Researcher: The target is a nucleotidyltransferase from a candidate-phylum bacterium, possibly just one domain, and the binder is a nanobody.

Target sequence: MNNALESITDDFNKALNRLSEALELAPTRIHKDATIQRFEFCFELSWKTIKLFLNNQGIECKSPRDCFRRAADYGLIDNPARWFDFLDARNLIAHTYNIKTADKIYKKAAIFRKNAQKLLNELKEQ

Starting nanobody: QVQLVESGGGVVQPGRSLRLSCAASGSGFSIIVMGWYRQAPGKQRELVASILSKSDHTNYADSVKGRFTISRDNSKNTMYLQMNSLKPEDTAVYYCYAPVRREGSTTIKSVRNYWGQGTQVTVSS

Where is the site?

Modeller: It spans the target's helical residues Phe53, Gln57, Arg70, Asp73, Tyr74 and Glu122, and loop residues including Gly58 to Glu60, Gly75, Leu76 and Gln126. Numbering is sequential along each chain, with no antibody scheme. All structures and binding changes here are computed rather than measured. The best design so far serves as the template for each replacement.

Researcher: Could Ser50Asp, in CDR2, weaken the interaction?

Modeller: Yes, it likely weakens it greatly. Ser50 hydrogen-bonds to the backbone of target Gly58, whereas the variant has no reliable pose. A carboxylate may be costly to bury against that loop.

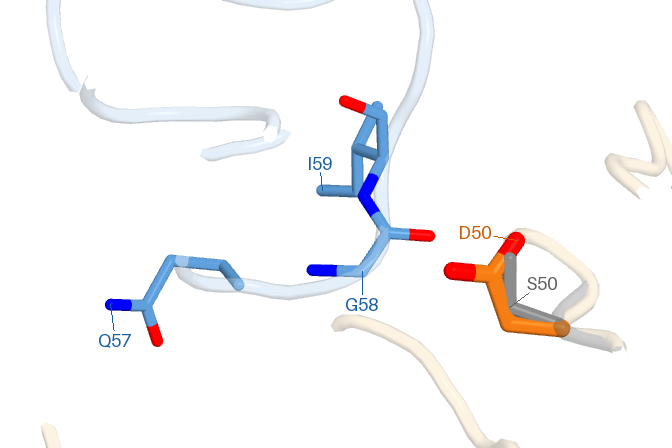
Ser50Asp overlaid on the template's pose near target Gln57, Gly58 and Ile59, with the old side chain gray, the new orange and target residues blue. Only one of the repeated predictions is pictured each time, with dashes for its possible hydrogen bonds; the text goes by what most predictions agree on, which may be fewer bonds.

Researcher: Tell me whether Val111Leu, in CDR3, leaves binding better or worse.

Modeller: Worse, by prediction. Val111 only grazes target Tyr74, and with leucine the binder's placement is uncertain. So light a contact doesn't explain the loss.

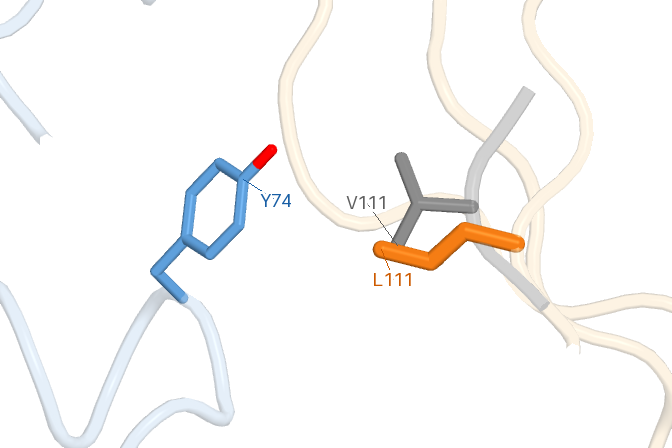
Val111Leu beside target Tyr74.

Researcher: Would Thr106Ile, also in CDR3, disrupt binding?

Modeller: Yes, binding is predicted to suffer. Thr106 just brushes target Gly75, and the variant lacks a dependable pose. Trading a hydroxyl for hydrocarbon might disturb the loop, but the contacts don't say.

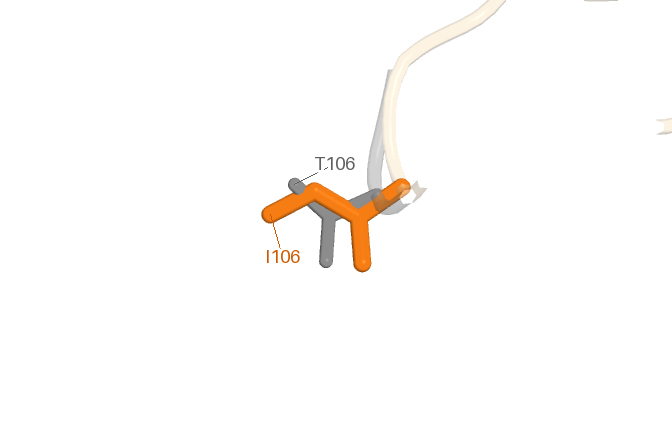
Thr106Ile, with no target residue near enough to draw.

Researcher: What would you expect from Leu52Pro in CDR2?

Modeller: Expect weaker binding. Leu52 rests against target Ile59, a hydrophobic pairing, and no convincing pose emerges with proline. Its short ring probably gives up that packing and constrains the backbone.

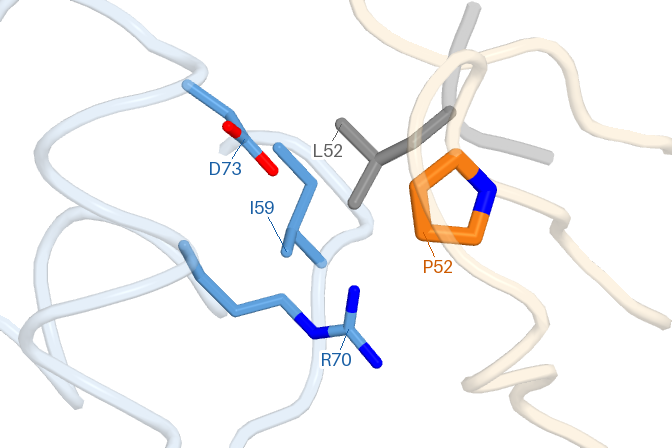
Leu52Pro near target Ile59, Arg70 and Asp73.

Researcher: Consider His57Lys + Ile108Leu + Asn113Lys. Does that raise, lower or preserve binding?

Modeller: It raises predicted binding, so this becomes the template. In CDR2, His57 bonded to target Glu60's backbone and lay against Arg70; Lys57 instead forms a salt bridge with target Asp66. In CDR3, Leu108 keeps isoleucine's packing on target Phe53, Tyr74 and Gln126, drops Leu76 and Glu122, and moves its backbone bonding to Gly75. Lys113 hydrogen-bonds to target Gln57, which asparagine hardly reached.

Elsewhere, binder Lys54 pairs with target Asp73 and binder Val111 packs on target Tyr74, while binder Asn59 loses its bond to target Gly58. No one replacement can take the credit.

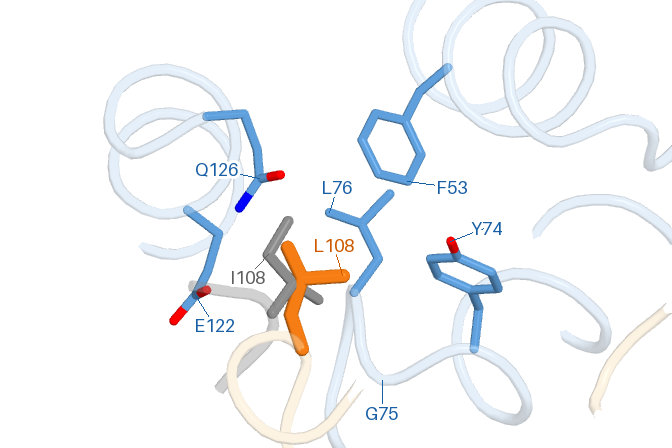
Ile108Leu among target Phe53, Tyr74, Gly75, Leu76, Glu122 and Gln126.

Researcher: Could Ser50Leu + Arg101Ser + Val111Met weaken the interaction?

Modeller: Yes, severely in the prediction, which finds no trustworthy pose. Leucine cannot make Ser50's hydrogen bond, serine probably cannot reach the target Asp73 and Tyr74 backbone that CDR3's Arg101 holds, and methionine alters the packing on Tyr74. Any could contribute.

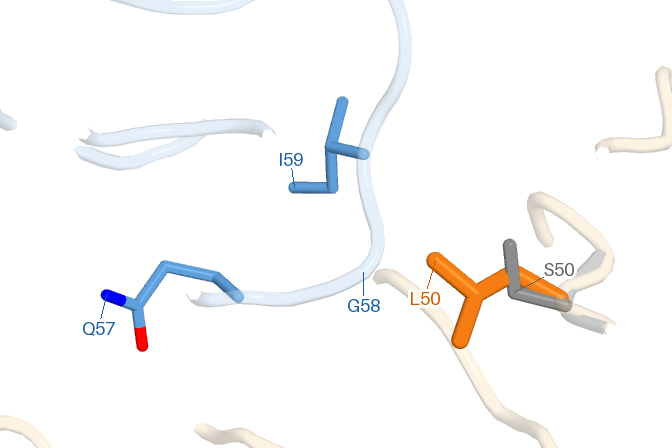
Ser50Leu overlaid on the template's pose near target Gln57, Gly58 and Ile59.

Researcher: Does Pro99Asp, in CDR3, leave binding better or worse?

Modeller: Better, as modelled, and it joins the template. Proline only packed on target Tyr74; aspartate packs and adds a hydrogen bond, plausibly suiting a ring that carries a hydroxyl.

Other contacts rearrange. Binder Ser55 bonds to target Asp73, binder Lys57 lies against target Arg70, and binder Asn59 regains target Gly58. Both recent salt bridges vanish, so they seem dispensable, and binder Tyr97 now bonds only to the backbone of target Gln57.

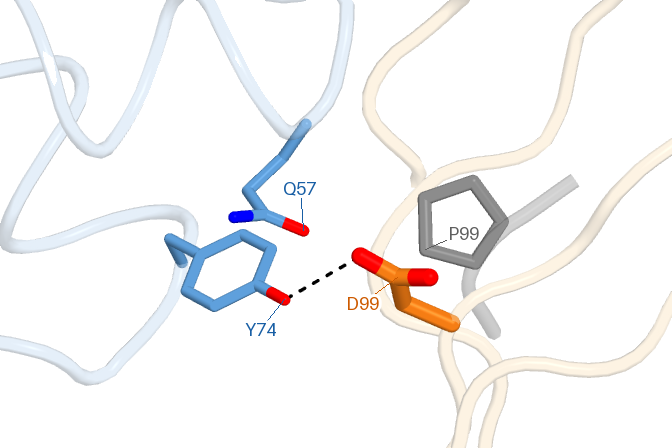
Pro99Asp beside target Gln57 and Tyr74.

Researcher: Would Lys54Arg, in CDR2, disrupt binding?

Modeller: No, predicted binding looks undisturbed. Both long, positive side chains lie against target Asp73, and arginine adds no contact. The template keeps lysine.

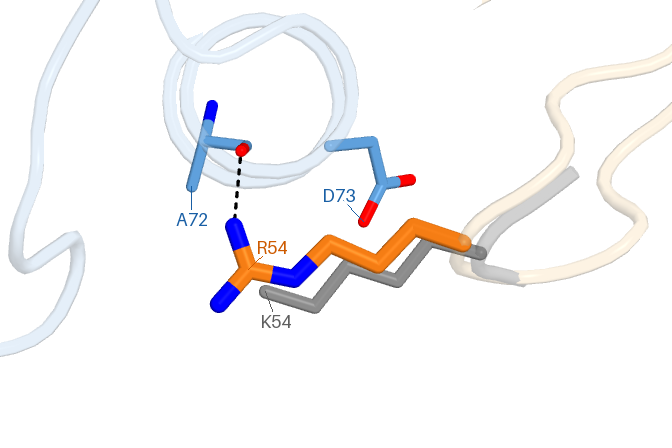
Lys54Arg near target Ala72 and Asp73.

Researcher: What would you expect from Ser50Gln?

Modeller: Expect much weaker binding. Glutamine bonds to target Gln57's backbone instead of Gly58's and packs on Ile59. However, binder Val33 loses its packing on that isoleucine, and binder Asn59 and Tyr97 lose their bonds to the target backbone. The longer side chain seems to displace its neighbours.

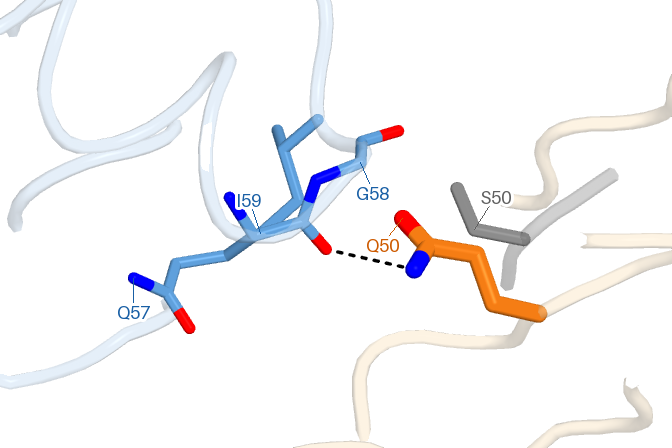
Ser50Gln against target Gln57, Gly58 and Ile59.

Researcher: Consider Leu52Phe + Asn59Ser + Val111Trp. Which way does binding move?

Modeller: Sharply down in the prediction, with no settled pose. Leu52 packed on target Ile59 and Asp73, Asn59 held target Gly58 and Glu60, and Val111 skimmed target Tyr74. The larger rings may crowd the interface, or serine may fall short; the effects are inseparable.

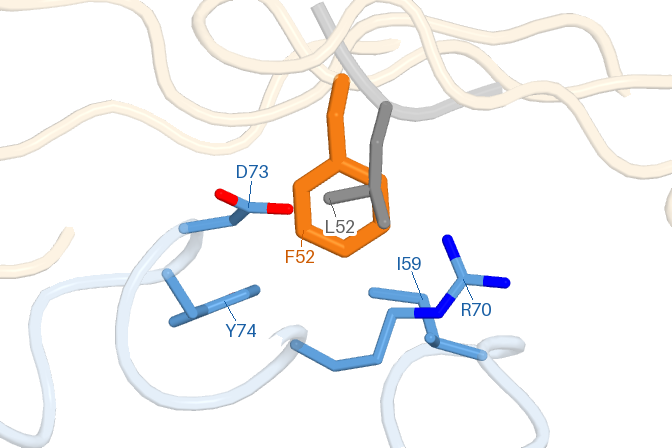
Leu52Phe near target Ile59, Arg70, Asp73 and Tyr74.

Researcher: Could Asp99Pro + Leu108Ile + Lys113Asn weaken the interaction?

Modeller: Yes, likely by a lot. Positions 99 and 113 lose their hydrogen bonds to target Tyr74 and Gln57. The template's Leu108 by now packs on target Phe53, Tyr74, Leu76, Glu122 and Gln126; isoleucine does too, but its backbone bonds to Gly75 instead of the last two. This is the starting nanobody with only His57Lys, so that lysine alone cannot sustain the predicted gains, even with its salt bridge restored.

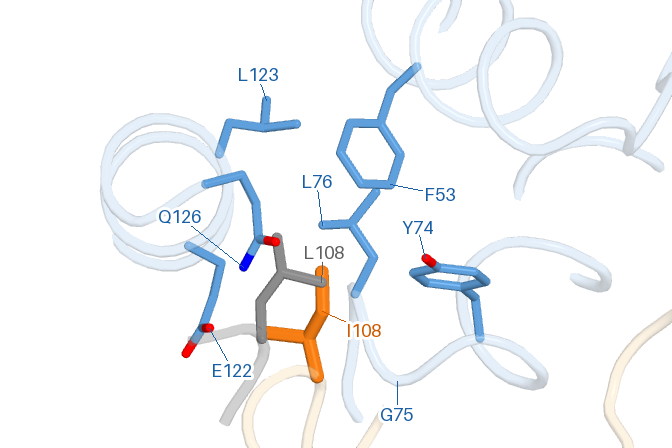
Leu108Ile among target Phe53, Tyr74, Leu76, Glu122 and Gln126.

Researcher: Tell me whether Leu108Phe leaves binding better or worse.

Modeller: Worse, computationally. Phenylalanine touches leucine's partners plus target Gly75, but loses the backbone hydrogen bonds to target Glu122 and Gln126. The ring may sit too high in this hydrophobic patch for the backbone to engage.

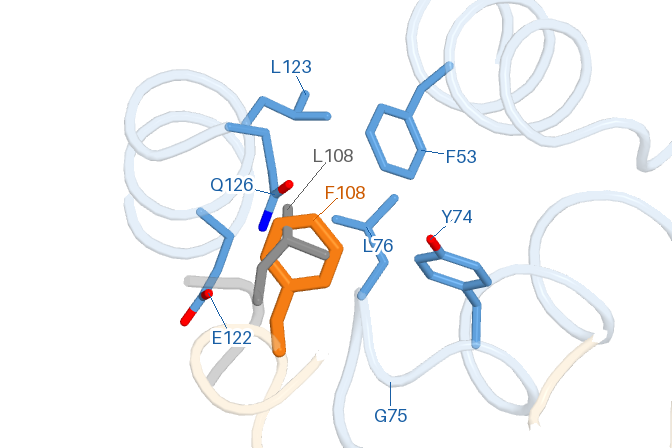
Leu108Phe among target Phe53, Tyr74, Gly75, Leu76, Glu122 and Gln126.

Researcher: Would Ser50Gly + Asp99Asn + Lys109Ile disrupt binding?

Modeller: Yes, predicted binding falls steeply. Gly50 has no hydroxyl and scarcely meets target Gly58. In CDR3, Ile109 gives up lysine's faint contacts with target Glu122, Glu125 and Gln126, and Leu108 leaves target Phe53. Asn99 bonds to both target Gln57 and Tyr74, so asparagine is not necessarily at fault.

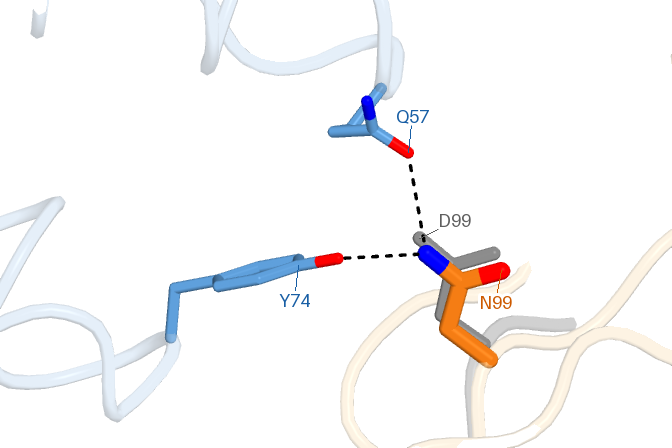
Asp99Asn beside target Gln57 and Tyr74.

Researcher: What would you expect from Ser50Pro?

Modeller: Expect weaker binding. Proline cannot donate serine's hydrogen bond to target Gly58. Binder Asn59 gains a bond to target Glu60's backbone, but binder Val33, Tyr97 and Asp99 each lose a contact. Compactness alone appears insufficient here.

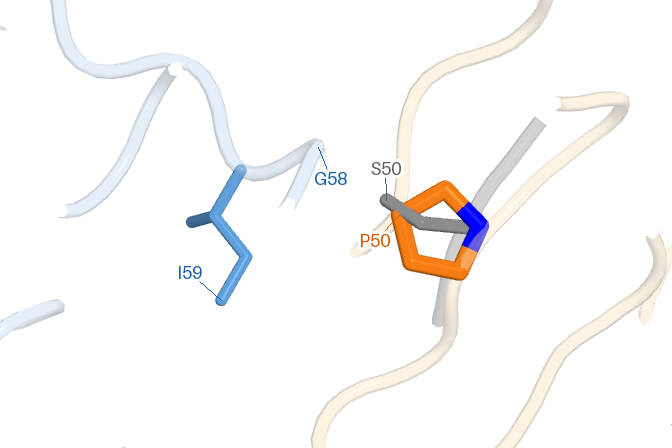
Ser50Pro near target Gly58 and Ile59.

Researcher: Consider Ser50Arg + Asp99Asn + Leu108Met. Does that raise, lower or preserve binding?

Modeller: It lowers predicted binding greatly, leaving no credible pose. The contacts with target Gly58, Tyr74 and the Phe53 patch are all altered at once. Arginine's bulk is a plausible cause, given the other results at position 50, but is not isolated.

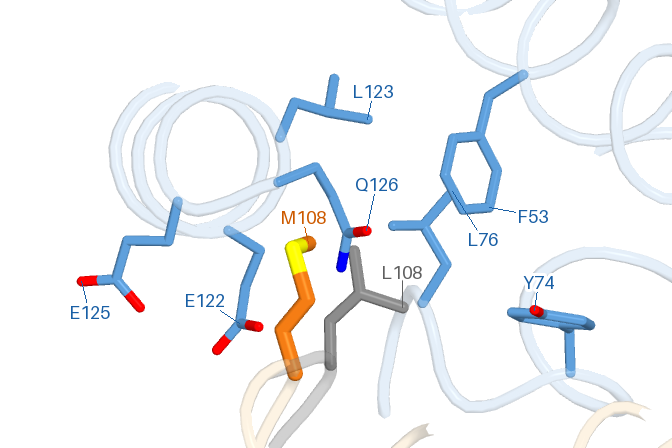
Leu108Met overlaid on the template's pose near target Phe53, Tyr74, Leu76, Glu122 and Gln126.

Researcher: Could Ile32Ala + Tyr97Trp + Leu108Ile weaken the interaction?

Modeller: Yes, it likely weakens it substantially. In CDR1, Ala32 still touches target Tyr74, though with a smaller side chain. Trp97 packs on target Gly58 but loses tyrosine's bond to the Gln57 backbone. Ile108 loses target Phe53, Tyr74 and its backbone bonds. Together these probably loosen the hold on the aromatic residues.

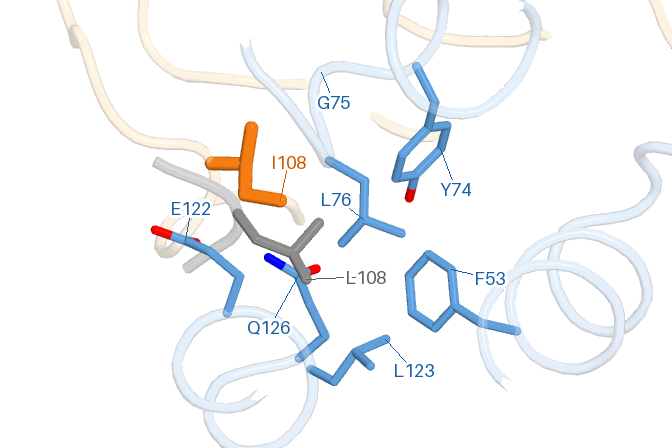
Leu108Ile near target Phe53, Tyr74, Leu76, Glu122 and Gln126.

Researcher: Does Ile32Lys + Asp99Trp + Arg101Asn leave binding better or worse?

Modeller: Far worse, by prediction, and the pose shifts. Lys32 keeps the packing on target Tyr74 and adds a bond to its backbone, but Trp99 abandons that tyrosine for target Gln57, and Asn101 loses arginine's backbone bond. Binder Leu108 also releases target Phe53 and Gln126, and binder Lys113 releases target Gln57. One new bond apparently cannot offset all this.

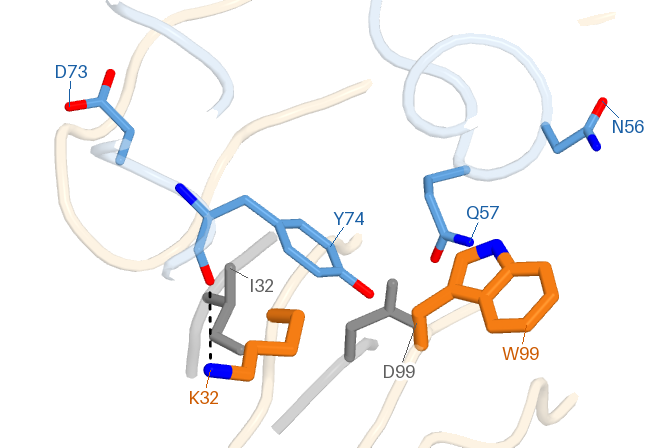
Asp99Trp and Ile32Lys near target Asn56, Gln57, Asp73 and Tyr74.

Researcher: Which design is best overall?

Modeller: The one carrying His57Lys + Pro99Asp + Ile108Leu + Asn113Lys. It is predicted to bind far better than the start, with moderate confidence in the interface.

Final nanobody: QVQLVESGGGVVQPGRSLRLSCAASGSGFSIIVMGWYRQAPGKQRELVASILSKSDKTNYADSVKGRFTISRDNSKNTMYLQMNSLKPEDTAVYYCYADVRREGSTTLKSVRKYWGQGTQVTVSS

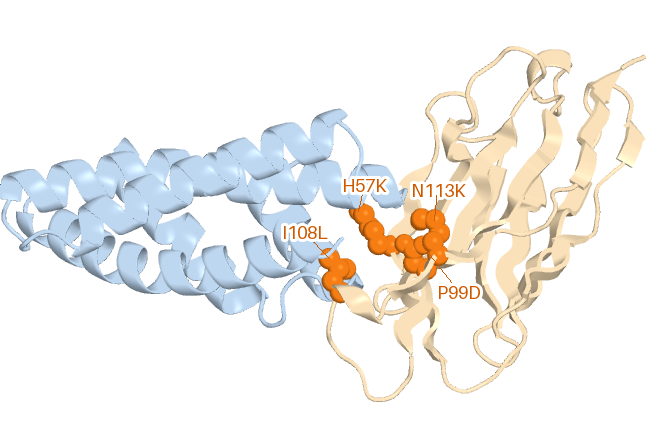
The final complex, target pale blue and binder pale orange, with side chains that differ from the start as orange spheres.

Researcher: What does this target want from a binder?

Modeller: At the target's Gly58 and Ile59, the predictions favor a small hydrogen-bonding serine at binder position 50, supported by Val33, Leu52 and Asn59. Around target Tyr74 they favor Ile32's packing, a short hydrogen-bond acceptor like Asp99, and Arg101's reach to the backbone. The target's Phe53 and Leu76 patch suits an aliphatic Leu108 whose backbone can bond to Glu122 and Gln126. Binder Tyr97 and Lys113 provide hydrogen bonds to target Gln57, though Lys113, like Lys57, is supported only in combination. Binder position 54 accepts lysine or arginine.

The predictions argue against replacing the binder's Ser50, or putting proline at 52 or phenylalanine at 108. Even at the lightly engaged positions 106 and 111, the larger hydrophobic side chains tried are best avoided.